The site on this DUF6984 domain-containing protein posed a problem of mixed chemistry. Its β-strands exposed valine, isoleucine and tryptophan side chains among serines and acidic residues, and an adjoining loop added further negative charge. A binder had to cover the nonpolar surface while accommodating polar groups that would otherwise be solvated by water. All structures and binding effects described here were calculated, and none was measured.

Target sequence: MRQIDPKEKRLIAFLALAGGVQLSLPARQRVWVVNQEMGSIRADYCPAGCRVLSVASHEFEDDDEVPIIASLLLTEDGRFGELDFWKINDEPIISWPVAPSL

Starting minibinder, 88 residues: NVIREEIGSFVVPAPGGARIYVEIAIKQTEDGYKANAAFLVLRPGGAAPLMRRLTLEAPADVSYEEFLRRLRARIDEALAELKEELAR

Structure prediction before any mutation:
Amino acid sequence: MRQIDPKEKRLIAFLALAGGVQLSLPARQRVWVVNQEMGSIRADYCPAGCRVLSVASHEFEDDDEVPIIASLLLTEDGRFGELDFWKINDEPIISWPVAPSL
Amino acid sequence: NVIREEIGSFVVPAPGGARIYVEIAIKQTEDGYKANAAFLVLRPGGAAPLMRRLTLEAPADVSYEEFLRRLRARIDEALAELKEELAR
């Protein structure tokens, strides 16, 4: 378990904006990595088995031109639950997605 | 060993001025087939996005043509469900 990375916070903010979701993320949000190959993270209060709902997704292109889908999922009570990364060929991610400039 | 790996995409129109982007990855190995599809729905006006994920697997004794036929059927079903959901 670790503190959330600034890049992760920016991507969550981007996805929330893109999805029209109001989300307040604590400055010192703790997370754990739930998928080592993709780097997906969950909030400390939302372990495996905690129900989450997808509210926003965005497609990025990895350095090998394979799509990576980044998804923001919230807990049932509307808090940050999971930031999911999925490369659609199930290969490890080469270049992790970063939030695009607005 | 990877025998075949293909990445493809297409876009279909949907009710309400939405567009459904479909991204597909197919992998064939000596052990069989695996395909993933992502369905990304973009709607005018910034409505909450819809995302659906599909995975299809088949054993190695299935022909590539038969696997593609199964995959197409599953994609068509998922598209129909998404279009119905968007029409509500």
């Amino acid at each position: 378990m670790r503190q959330i990375d600034p890049k992760e916070k920016r991507l969550i903010a981007f996805l929330a904006l893109a999805g029209g979701v109001q989300l307040s993320l604590p400055a010192r949000q703790r997370v754990w990595v739930v998928n080592q190959e993709m780097g997906s993270i969950r909030a400390d209060y939302c372990p495996a088995g905690c129900r989450v709902l997808s509210v926003a997704s965005h497609e990025f292109e990895d350095d090998d031109e394979v799509p990576i889908i980044a998804s923001l999922l919230l807990t049932e009570d509307g808090r940050f639950g999971e930031l999911d990364f999925w490369k659609i060929n199930d290969e490890p991610i080469i270049s992790w997605p970063v939030a695009p400039s607005l | 060993n990877v025998i075949r790996e293909e990445i493809g995409s297409f876009v279909v129109p949907a009710p309400g001025g939405a567009r459904i982007y479909v991204e597909i990855a197919i992998k064939q190995t000596e052990d069989g087939y695996k395909a993933n599809a992502a369905f990304l729905v973009l709607r005018p006006g910034g409505a909450a996005p819809l995302m659906r994920r599909l995975t299809l697997e088949a054993p190695a004794d299935v022909s590539y043509e038969e696997f593609l036929r199964r995959l197409r059927a599953r994609i068509d079903e998922a598209l129909a469900e998404l279009k119905e959901e968007l029409a509500r």

The binder presented a face of four strands to the site. Each mutant was compared with the parent, meaning the best design up to that point, and a swap was carried forward only if it improved on that design.

R53A made predicted binding much weaker. In the parent, Arg53 on the binder's fourth strand lay against target Trp86, whereas the alanine mutant could not be placed on the target with confidence. A methyl group may have been too small to cover the indole ring, although no reliable complex was available to confirm this.

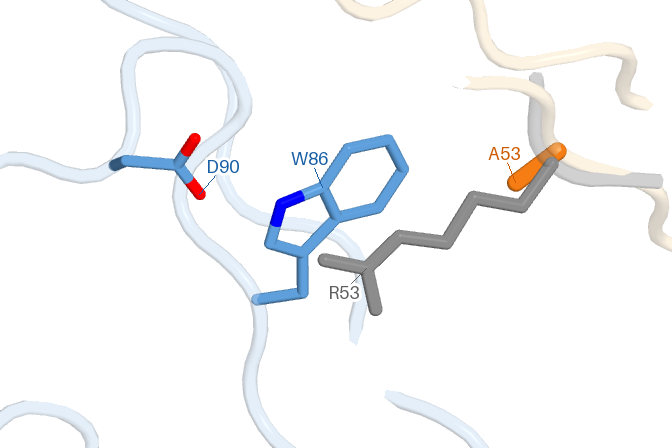
R53A is overlaid on the parent's pose, with the old side chain in gray, the new one in orange, and target Trp86 and Asp90 in blue. Here and below, any dashes link polar atoms that lie close in one sampled model; some don't hold up in repeat predictions, and the text doesn't count them.

E5Y was strongly disfavored by the calculation. Glu5, on the binder's first strand, had formed a hydrogen bond to target Asn89 while lying near the like charge of target Glu91. Tyrosine removed that charge, but the mutant gave no dependable binding mode. Loss of the hydrogen bond or a poor fit of the bulky ring could have been responsible.

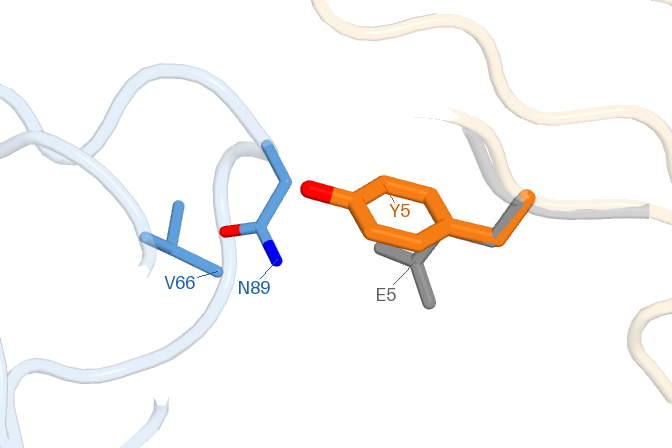
E5Y is overlaid on the parent's pose beside target Val66 and Asn89.

With E23L, predicted binding became much stronger. Glu23, on the binder's second strand, had pressed against target Glu59, bringing negative charges together. Leucine kept the contact with Glu59 and also met target Pro67. The gain probably came from relieving repulsion while supplying a surface suited to the proline ring and the methylene groups of the glutamate. This mutant became the parent.

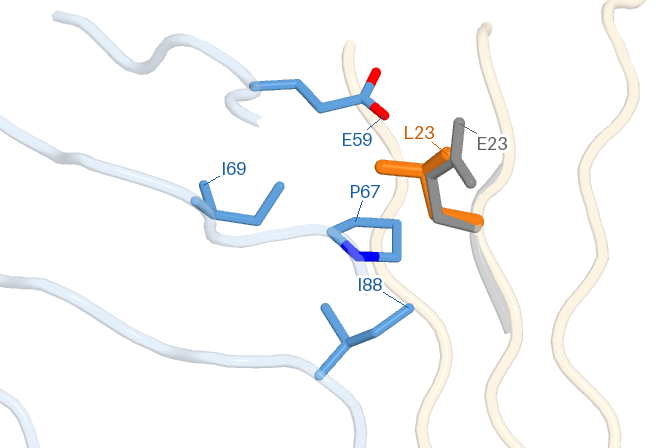
E23L is shown with target Glu59, Pro67, Ile69 and Ile88.

A38I weakened predicted binding and was set aside. Ala38, on the binder's third strand, rested on target Trp86, and isoleucine extended the contact to target Ile69 and Ile88. Elsewhere, binder residues 48 to 50 gained contact with target Val55 and hydrogen bonds to Ser54 and Ser57, but binder Leu40 lost its hold on Ile69. The branched side chain may have disturbed a close fit that the added contacts could not replace.

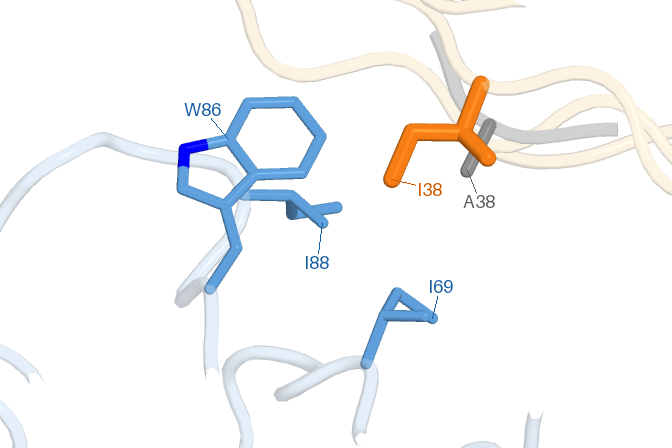
A38I is shown with target Ile69, Trp86 and Ile88.

The calculation disfavored M51H. Met51, on the binder's fourth strand, had leaned on target Ser57, whereas histidine contacted target Ile69. Binder Lys27 also lost a hydrogen bond to the backbone of target Asn89. A rigid, polar imidazole was plausibly less suited than flexible methionine to the neighborhood of an isoleucine, and Met51 was retained.

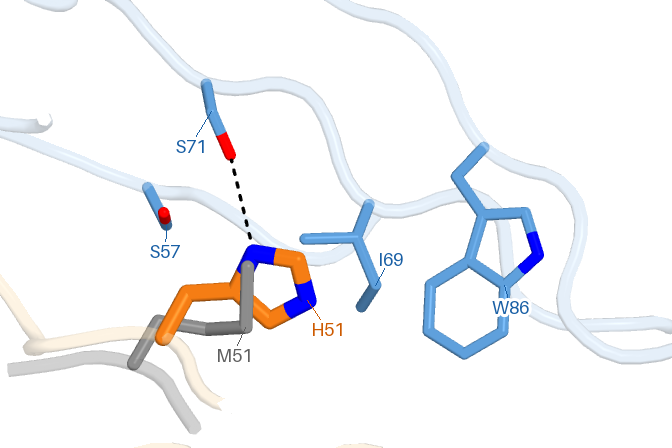
M51H is shown with target Ser57, Ile69, Ser71 and Trp86.

Y21K gave stronger predicted binding. Tyr21, on the binder's second strand, had lain against target Glu59 and formed a hydrogen bond with it. Lysine replaced these interactions with a salt bridge, suggesting that the carboxylate was better served by a positive charge than by a neutral hydroxyl and ring. The parent now carried Y21K+E23L, both next to the same target glutamate.

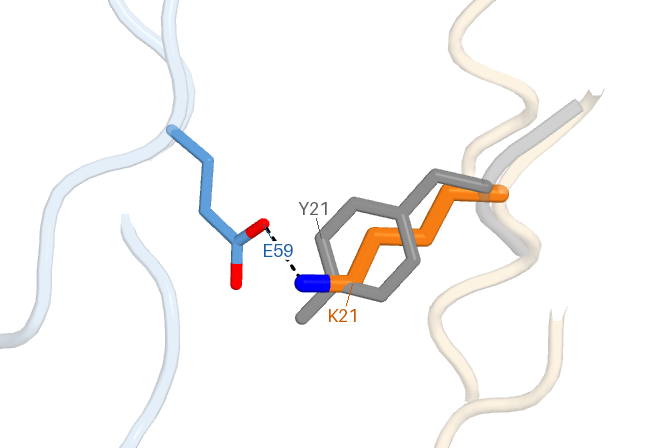
Y21K is shown with target Glu59.

R53K left predicted binding essentially unchanged, and the parent kept arginine. Lysine lay against target Trp86 as arginine had. Both residues carry a positive charge at the end of an aliphatic chain, so the guanidinium group itself appeared to be dispensable at this position.

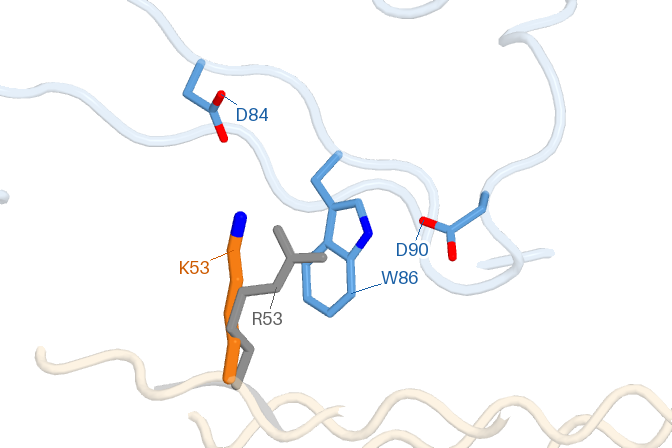
R53K is shown with target Asp84, Trp86 and Asp90.

Predicted binding was much weaker for A38L. Leucine preserved the alanine's contact with target Trp86 and reached target Ile69, but binder Leu40 again lost contact with Ile69. Both larger side chains had thus gained this partner at a neighbor's expense. The likeliest reading was that binder position 38 had little spare room, even for a residue matching the nonpolar surface opposite.

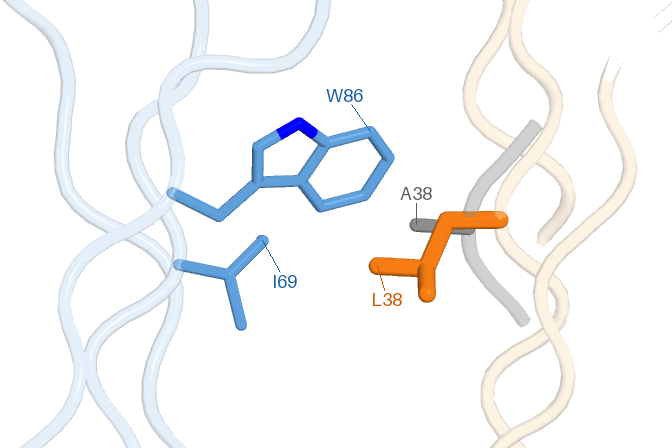
A38L is shown with target Ile69 and Trp86.

A25I was disfavored by the calculation. Ala25, on the binder's second strand, sat against Ile88 and Asn89 in the target loop. Isoleucine touched the same residues, while the hydrogen bond from binder Glu5 to Asn89 disappeared. The extra bulk brought no new partner and may have pushed that polar pair out of alignment, so alanine stayed.

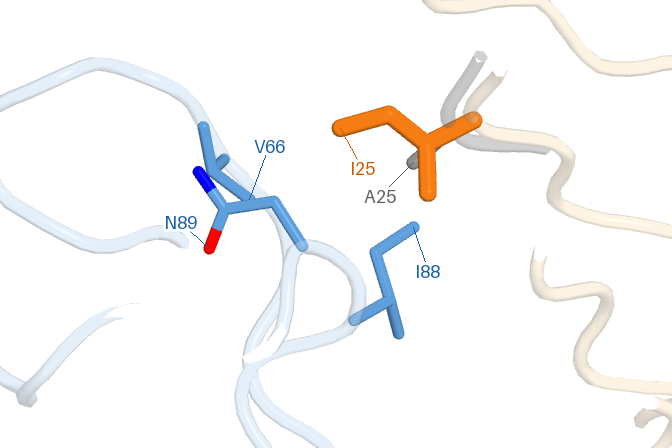
A25I is shown with target Val66, Ile88 and Asn89.

A48P made no appreciable difference to predicted binding and was not adopted. Ala48, in the binder loop preceding the fourth strand, contacted target Gly19 and Ala56, whereas proline only grazed target Gly19 and Val55. In this parent, the alanine's contacts either contributed little or were offset by the stiffer loop that proline would be expected to give.

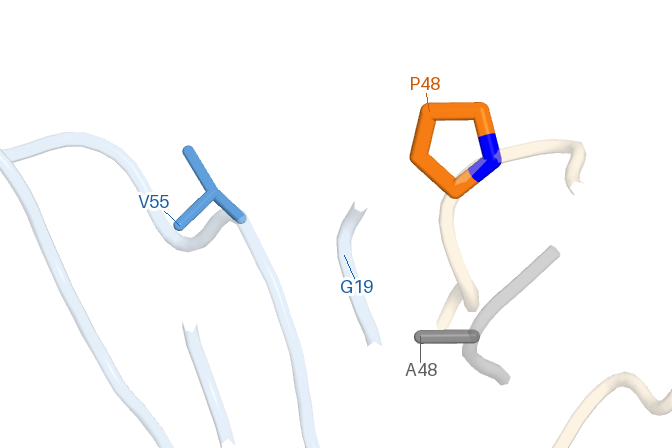
A48P is shown with target Gly19 and Val55, with the parent overlaid on the mutant's pose.

The calculation favored P49I. Pro49, on the binder's fourth strand, had made only glancing contact with target Ala56 and Ser57, whereas isoleucine settled against target Val55. Binder Leu23 also gained contact with target Ile69, and binder Ala47 with target Ala18 and Ala56, although binder Met51 lost a contact that it had by then formed with Ile69. Isoleucine suits a β-strand better than proline does, so both backbone geometry and nonpolar contact may have contributed. The swap was carried forward.

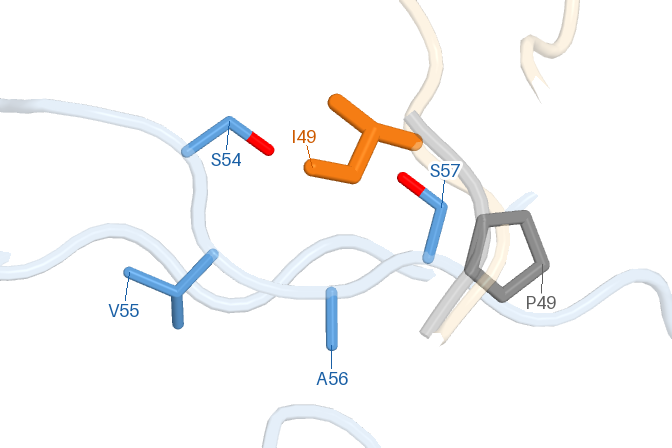
P49I is shown with target Ser54, Val55, Ala56 and Ser57.

R53P was neither favored nor disfavored by the calculation, and arginine remained. Proline maintained the contact with target Trp86 despite having no charge. Taken with the alanine and lysine mutants, this suggested that binder position 53 mainly needed enough hydrocarbon against the indole, with the caveat that each swap was made in a different parent.

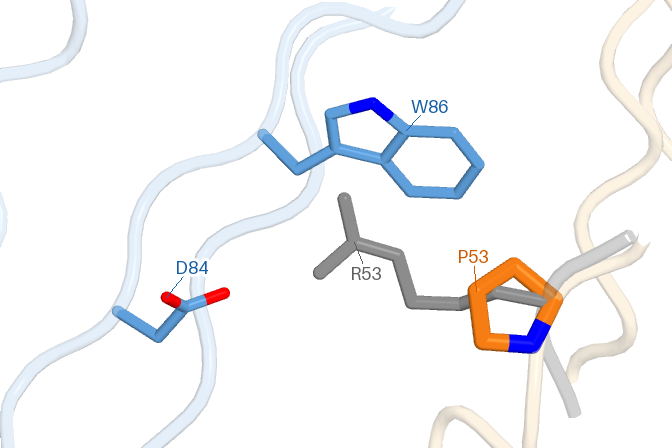
R53P is shown with target Asp84 and Trp86.

A48I led to weaker predicted binding. In the current parent, binder Ala48 shared a main-chain hydrogen bond with target Ser57. Isoleucine instead rested against target Ser57 and His58, and contacts were lost from binder Ile7, Leu23 and Ala47 to target Pro67, Ile69 and Ala18, respectively. Losses spread so widely suggested that the bulky residue had shifted the seating of the binder.

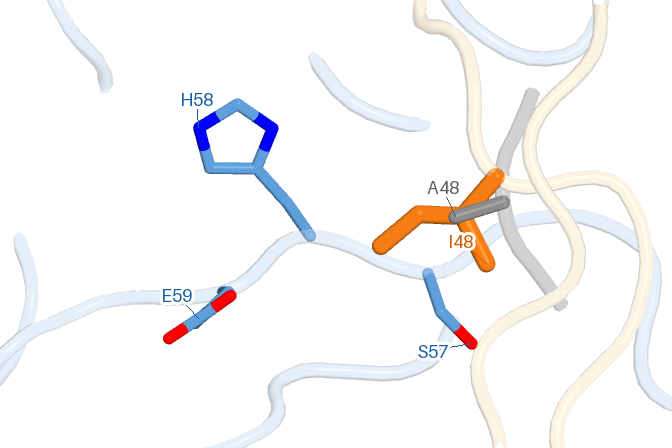
A48I is shown with target Ser57, His58 and Glu59.

For A48S, predicted binding stayed about level with the parent's. Serine preserved the main-chain hydrogen bond to target Ser57, and its hydroxyl brought no evident benefit. This was consistent with a position that accepted compact side chains and, in this parent, interacted chiefly through its backbone. Alanine was kept.

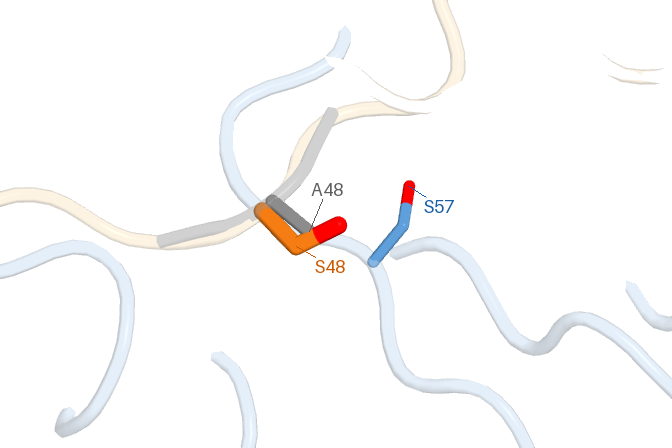
A48S is shown with target Ser57.

The calculation was indifferent to A47S, which was not carried forward. Ala47, in the binder loop, touched target Ala18 and Ala56, while serine kept only the contact with Ala18 in the target helix. The contact with Ala56 therefore seemed to matter little on its own.

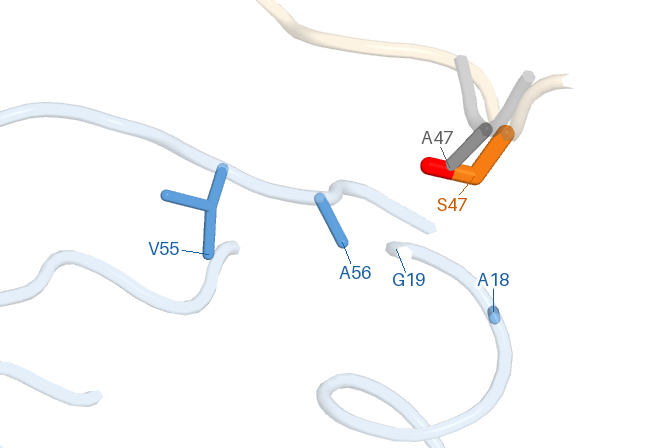
A47S is shown with target Ala18, Gly19, Val55 and Ala56.

I24M had no clear effect on predicted binding, and the parent stood. Ile24, on the binder's second strand, scarcely reached target Ile88, and the same was true of methionine. Side chains alternate between the faces of a strand, so this one probably pointed away from the surface used by binder Leu23 and Ala25.

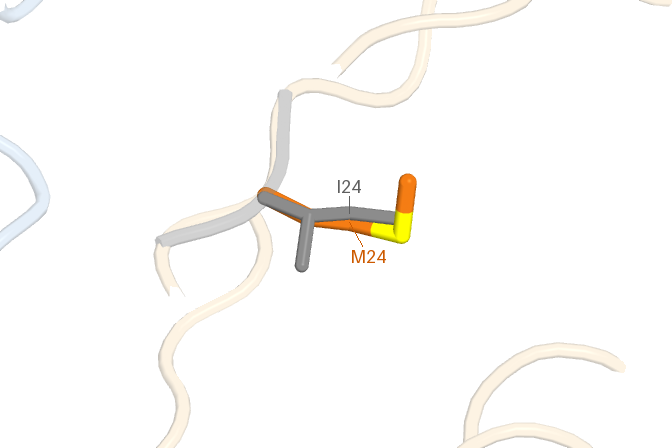
I24M is shown alone, as no target residue lay near enough to be drawn.

The best design of the series was Y21K+E23L+P49I. Its predicted binding was much stronger than that of the starting design, and its interface was modelled with confidence.

Final sequence: NVIREEIGSFVVPAPGGARIKVLIAIKQTEDGYKANAAFLVLRPGGAAILMRRLTLEAPADVSYEEFLRRLRARIDEALAELKEELAR

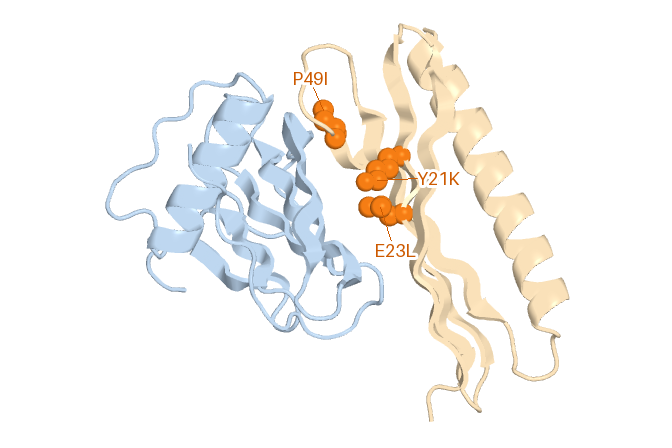
The final complex is shown with the target in pale blue, the binder in pale orange, and the side chains of Y21K+E23L+P49I as orange spheres.

Overall, the predictions favored a binder that met target Glu59 with a positive residue at position 21 and an uncharged aliphatic residue at position 23. They also favored a nonpolar, strand-forming residue at position 49 against target Val55, flanked by backbone hydrogen bonds from binder Ala48 and Leu50 to target Ser57. In the modelled nonpolar center, binder Ile7 covered target Val66 and Pro67, and binder Leu23, Leu40 and Leu50 surrounded target Ile69. Target Trp86 appeared to need more than a methyl group from position 53, where arginine, lysine and proline all served. The target loop was held by polar partners, with binder Glu5 at Asn89, Lys27 at Glu91, and Lys34 and Asn36 at Asp90, although of these only Glu5 was varied.

The calculations argued against an acid at binder position 23, tyrosine at 5, histidine at 51 and alanine at 53. They also favored keeping positions 25, 38 and 48 small, since large branched side chains there weakened predicted binding and were accompanied by lost contacts elsewhere in the interface.